# Fitting a nanobody to an Actinoplanes EVE domain protein

The surface this nanobody covers, on an EVE domain-containing protein from Actinoplanes, combines strands bearing tryptophan and valine with neighbouring loops.

Target sequence: MAHWLFQHNPARGHCGDGDWTIRRYRDRIAAGDEVALWHSGPAGGVVAMGAIVSDPHEIPGGTAVGLRFDRWHGISRAELRFDTRFRDALILRMPAGGNPFPLEPGHWRALAERL

Starting nanobody: QVQLVESGGGLVQAGGSLRLSCAASGRTSSVPMMGWFRQAQGKEREFVATITRAFGITYYTNSVKGRFTISRDDATNTVYLQMNSLKPEDTAIYYCAATRRWPGLTKDKAEKYDYWGQGTQVTVSS

Predicted structure:
Amino acid sequence: MAHWLFQHNPARGHCGDGDWTIRRYRDRIAAGDEVALWHSGPAGGVVAMGAIVSDPHEIPGGTAVGLRFDRWHGISRAELRFDTRFRDALILRMPAGGNPFPLEPGHWRALAERL
Amino acid sequence: QVQLVESGGGLVQAGGSLRLSCAASGRTSSVPMMGWFRQAQGKEREFVATITRAFGITYYTNSVKGRFTISRDDATNTVYLQMNSLKPEDTAIYYCAATRRWPGLTKDKAEKYDYWGQGTQVTVSS
């Protein structure tokens, strides 16, 4: 079971359950994997957690996976920057990367224990 | 899945204050936003204020900014609307509402809210 983070700008459009395009990791991401939703911006961070509910498939916008968010709970970017288990996560180091961002088990534990 | 119960309405003189409460029960952690709408007699239900679950980010309709404050208590799953400097134009039935999904840019549209309370009357006399 792998863990992923998807980034979205909350000032733009709908953000939630449904198909999300992916730019990378089509060989690794799969149904049953766990996911965190990240809102970009200085007052952002993790805002929800949930699951990948489909394997990669084609839609008009490209390759996508289905996401379902089961729990809305905030963990701020500011807090996570100082957590030794999370501060090296790609979303903090290379936020310009495209979705999805892989999370290591330690990154995921830092999120999960705050629930 | 989510039930909402409002309280705190009543009769108050212009310039006065009231605090509305909305107790939520059920699968409340699956709700991204909660808020308040109001409906005056003969008018359509209008947006008042909303608050996000994740970071408590608030949004207000222009006519209540600076007078009304929405807040949330996670320990009790309760959302409050503190209404100060009340005017006769604030007279309405106030409804608590919650979304099943993130509403995006249309957070002020009643059709984006899936759960509703029964309403509580607020009457502001001059």

All structures and binding outcomes here are computational estimates, and none has been measured. Numbering is sequential along each chain, without an antibody scheme.

At the start, all three binding loops meet target W72: CDR1 through S29 and P32, CDR2 through R53, and CDR3 through W102. Each trial makes replacements in the incumbent, the best nanobody so far.

## Trial 1

Q: How do S30I and K112E together affect predicted binding?

A: They improve it, and both carry forward. In CDR3, K112 has no steady contact, whereas E112 lies against target H14 and hydrogen-bonds to it, a natural role for a carboxylate. In CDR1, I30 only grazes target D70 and W72, as serine does. Binder S29 also gains contacts with target D70 and R71, and binder R101 bonds to H14. The glutamate offers the more visible explanation, but neither replacement is tested alone.

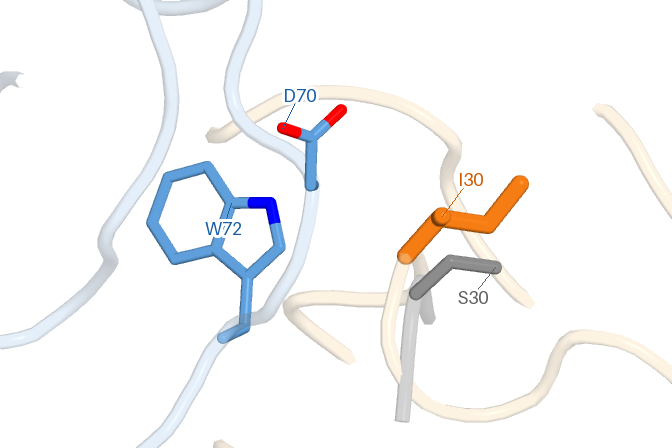
S30I beside target D70 and W72, with the old side chain gray, the new one orange and target residues blue. The close-ups each come from a single predicted structure, whose polar contacts are dashed; the text counts only contacts that most of the models share.

## Trial 2

Q: Does G104L make a better, worse or equivalent binder?

A: A worse one, by prediction. This CDR3 glycine skims target P10, G13 and H14, while leucine rests against P10. Binder R100 gains a salt bridge to target D17 and binder L105 meets G13, but binder W102 loses its hydrogen bond to the P10 backbone. The added bulk may shift the loop unfavorably. Glycine stays.

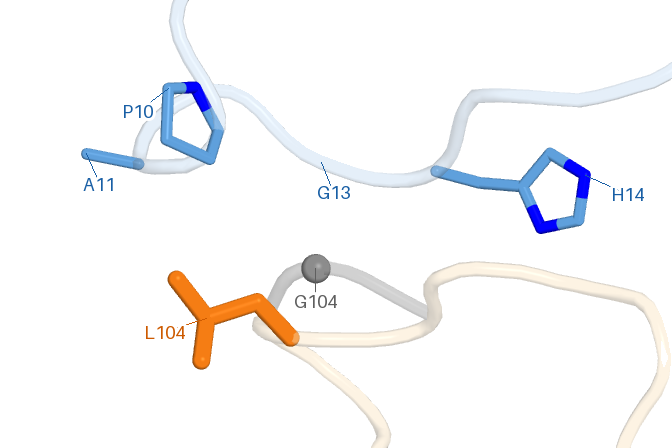
G104L with target P10, A11, G13 and H14.

## Trial 3

Q: What consequence does P103D have for binding?

A: Predicted binding becomes far weaker, so the incumbent stands. In CDR3, proline hardly reaches target H14, whereas aspartate sits against it and forms a hydrogen bond. As with G104L, binder R100 and L105 gain contacts while W102 loses its bond to target P10. Proline's rigid ring may hold a loop shape worth more than the added contacts.

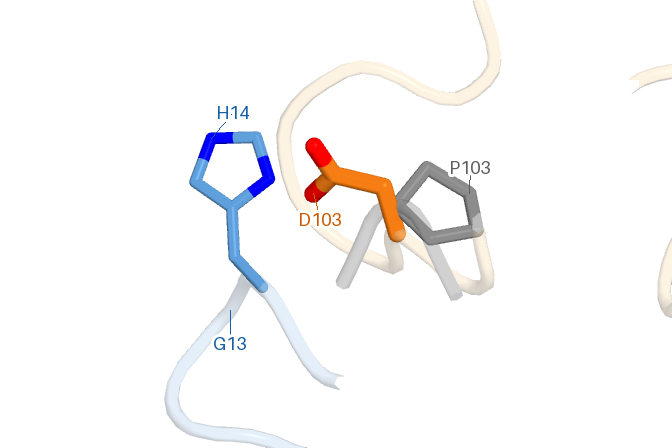
P103D with target G13 and H14.

## Trial 4

Q: The W102Y variant and the incumbent bind about equally: true or false?

A: True, as modelled, and tryptophan stays. Tyrosine keeps this CDR3 position against target P10, H39 and W72 and preserves the backbone hydrogen bond with C15. It gives up the bond to P10 and the packing against C15. A smaller aromatic ring apparently suffices, which suggests that the lost P10 bond does not alone explain the previous two outcomes.

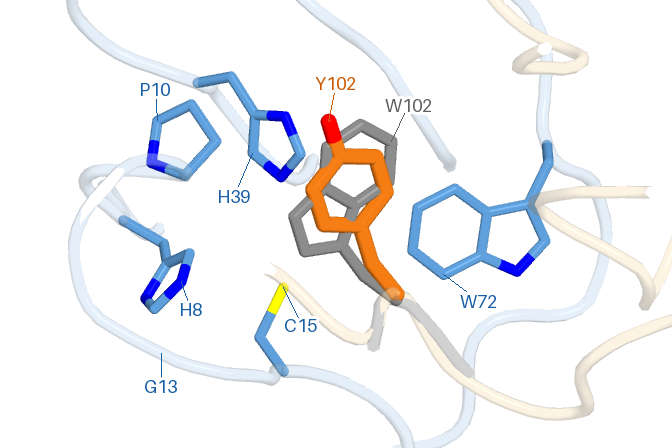
W102Y among target P10, C15, H39 and W72.

## Trial 5

Q: How does R53I rate as a modification?

A: Most likely beneficial to predicted binding, and it joins the incumbent. In CDR2, arginine lies against target W72, which isoleucine only brushes. Elsewhere, binder R100 gains the salt bridge to target D17. A compact hydrophobic side chain may be easier to accommodate here than a long charged one, though the local contacts do not explain the gain.

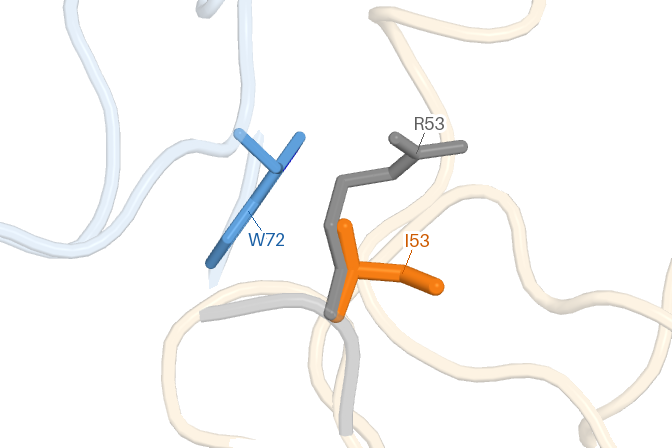
R53I beside target W72.

## Trial 6

Q: Does S29T reduce binding?

A: No, predicted binding holds, and the incumbent keeps serine. Either CDR1 residue hydrogen-bonds to the backbones of target D70 and W72 and rests against R71. Threonine retains the hydroxyl, and its extra methyl seems to matter little, as does a new contact between binder L105 and target A11.

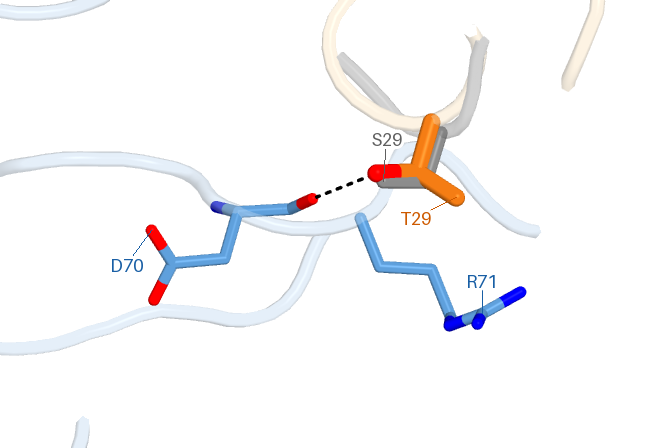
S29T with target D70 and R71.

## Trial 7

Q: What is the binding outcome of I30D, R100S and G104L?

A: Predicted binding is greatly impaired, and none is kept. The variant cannot be placed reliably, so its contacts are unknown. I30D puts a negative charge where CDR1 approaches target F69, W72 and the acidic D70. In CDR3, R100S removes the arginine that pairs with target D17, and G104L repeats an unfavorable replacement near target P10. Any of these could contribute.

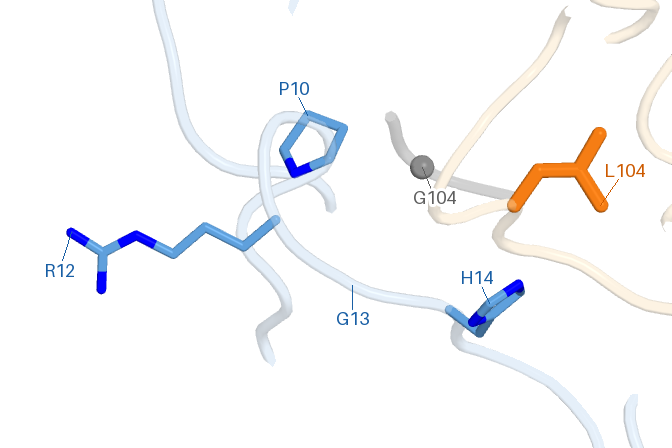
G104L near target P10, R12, G13 and H14, with the variant laid onto the earlier design's pose.

## Trial 8

Q: With S29T, M34I and L105N, is the binder better, worse or equivalent?

A: It is predicted to be better, and all three carry forward. In CDR1, T29 keeps serine's contacts with target D70, R71 and W72, while position 34 has no steady contact before or after. In CDR3, N105 grazes target A11 just as leucine does. These contacts do not explain the improvement. Since S29T alone is neutral, the other replacements or the combination may matter, perhaps by shaping the loops.

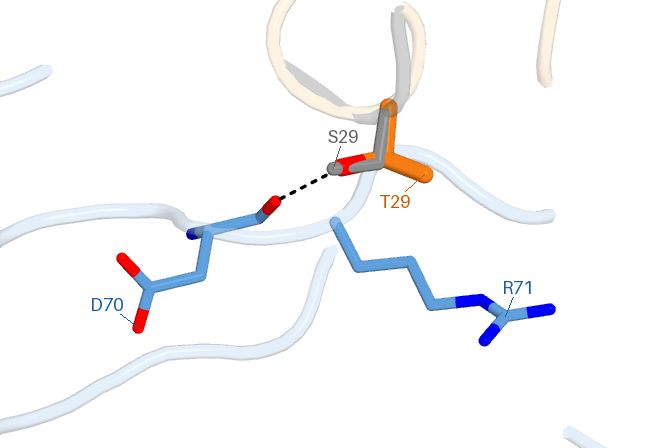
S29T beside target D70 and R71.

## Trial 9

Q: What do P32R, A54S and R100L do to binding?

A: It is computed to become far weaker, and the incumbent stands. No reliable pose emerges, leaving only the old contacts as clues. P32 in CDR1 lies against target W72, and A54 in CDR2 against target V47; a bulky charge and a hydroxyl may suit these nonpolar partners poorly. In CDR3, leucine cannot reproduce R100's salt bridge to target D17. The three effects cannot be separated.

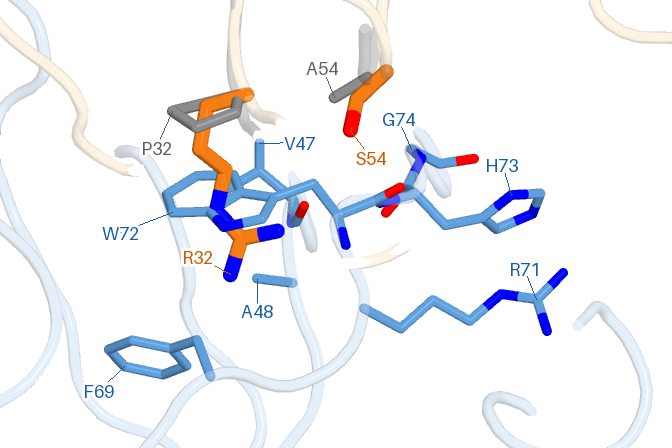
A54S and P32R near target V47, W72 and G74, with the variant laid onto the earlier design's pose.

## Trial 10

Q: I30T with E112R leaves binding about the same: true or false?

A: False; the variant is predicted to bind far worse and is dropped. In CDR1, the backbone of I30 hydrogen-bonds to target W72, whereas T30 merely skims D70 and W72. In CDR3, R112 still touches target H14 but lacks glutamate's hydrogen bond, and binder R101 stops packing there. The charge reversal plausibly disturbs this cluster, although positions 30 and 112 again change together.

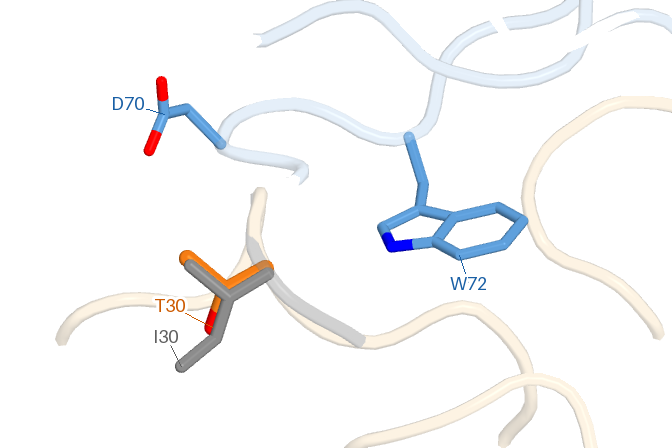
I30T with target D70 and W72.

## Trial 11

Q: How does the combination T29S, I53R and W102Y rate?

A: Most likely harmful to predicted binding, so it is set aside. S29 preserves threonine's CDR1 contacts, and R53 in CDR2 lies against target W72, as isoleucine now does. In CDR3, Y102 again loses the bond to target P10 and the packing against C15. Earlier single exchanges at 29 and 102 are neutral, making the returning arginine the likeliest cause, though this trial does not isolate it.

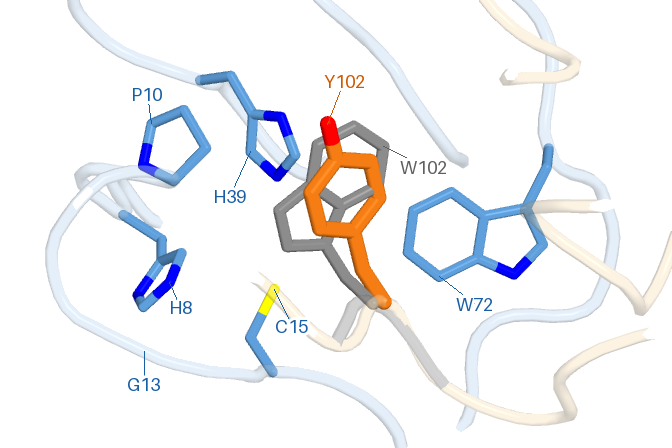
W102Y with target P10, C15, H39 and W72.

## Trial 12

Q: Does P32V reduce binding?

A: Yes, predicted binding falls sharply, and proline stays. Both CDR1 residues rest against target W72, but with valine present, binder W102 loses its own contact with that ring. Proline may set a geometry that lets two loops engage W72 at once.

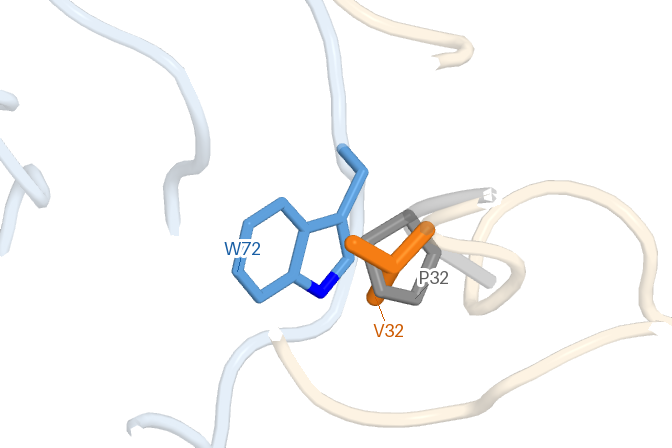
P32V beside target W72.

## Trial 13

Q: How does binding fare with R27W and W102Q?

A: It is greatly impaired in the prediction, and neither is kept. In CDR1, R27 forms a salt bridge with target D70, while W27 finds no steady partner. In CDR3, Q102 retains the backbone bond with target C15 and contact with W72, but loses the P10 bond and packing against P10, C15 and H39. Glutamine probably cannot replace a broad aromatic face, though both replacements may contribute. Binder T29 and R100 also lose contacts, and a new backbone bond from binder G104 to target G13 does not compensate.

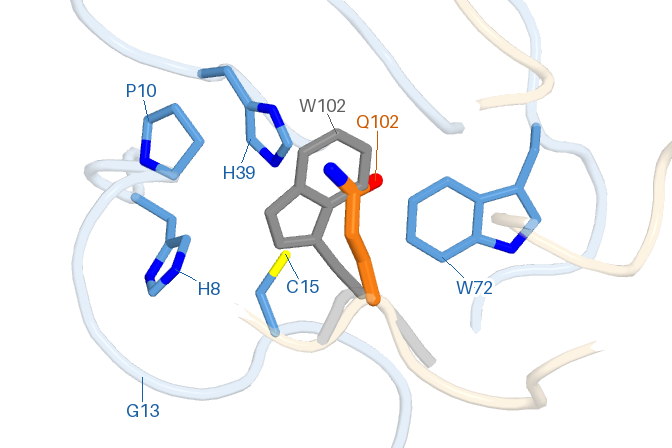
W102Q among target P10, C15, H39 and W72.

## Trial 14

Q: Is the P103F variant better, worse or equivalent?

A: It is expected to bind worse, so proline remains. Phenylalanine lies against target H14, which this CDR3 proline only brushes, but binder E112 loses both its hydrogen bond and its packing there. The ring appears to displace a more useful partner.

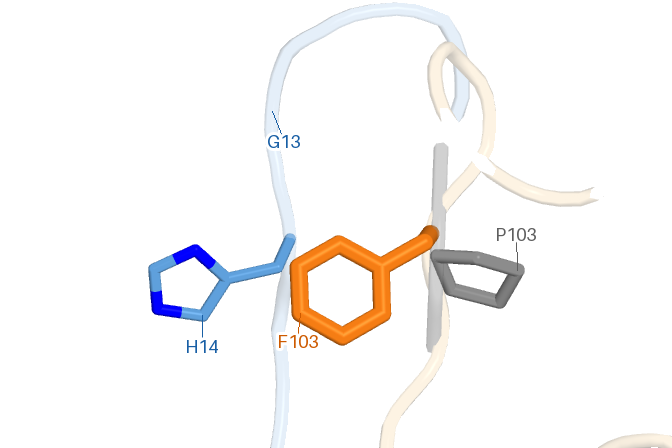
P103F with target G13 and H14.

## Trial 15

Q: What consequence do R27N, T29D and W102Y have?

A: Modelled binding becomes far weaker, and the incumbent stands. In CDR1, N27 loses the salt bridge to target D70. Binder D29 keeps its contacts with target R71 and W72 but loses the bond to D70's backbone. In CDR3, Y102 retains tryptophan's contacts except the bond to target P10. Since W102Y alone is neutral earlier, the likelier problem is a more negative CDR1 beside the acidic D70.

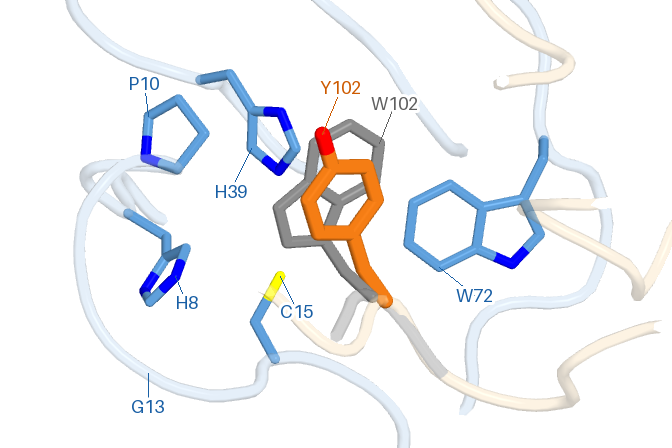
W102Y beside target P10, C15, H39 and W72.

## What this target wants

The best design comes from trial 8 and is predicted to bind far better than the start, with a confidently modelled interface. It carries S29T, S30I, M34I, R53I, L105N and K112E.

Final nanobody: QVQLVESGGGLVQAGGSLRLSCAASGRTTIVPMIGWFRQAQGKEREFVATITIAFGITYYTNSVKGRFTISRDDATNTVYLQMNSLKPEDTAIYYCAATRRWPGNTKDKAEEYDYWGQGTQVTVSS

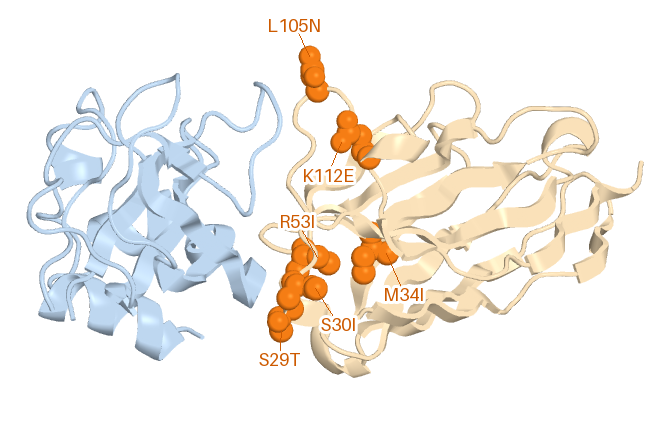
The final complex, with the target pale blue, the binder pale orange and side chains that differ from the start as orange spheres.

The predictions favor surrounding target W72 with binder P32, I53 and an aromatic residue at 102, either tryptophan or tyrosine. Along that target strand, they favor serine or threonine at binder position 29, with I30 beside it and R27 pairing with target D70. Binder A54 and F55 cover the patch around target V47, although F55 is never varied.

At the target's loop, the favored design offers E112 and R101 to target H14, and R100 to target D17, while keeping its own P103 and G104. Support for binder positions 27, 30, 54, 100 and 112 comes only from combined replacements.

The predictions disfavor replacing either proline, adding bulk at 104, and combinations that bring negative charge near target D70 or reverse the charge at binder 112. They also caution against gaining a new contact at the cost of those a neighbour already makes.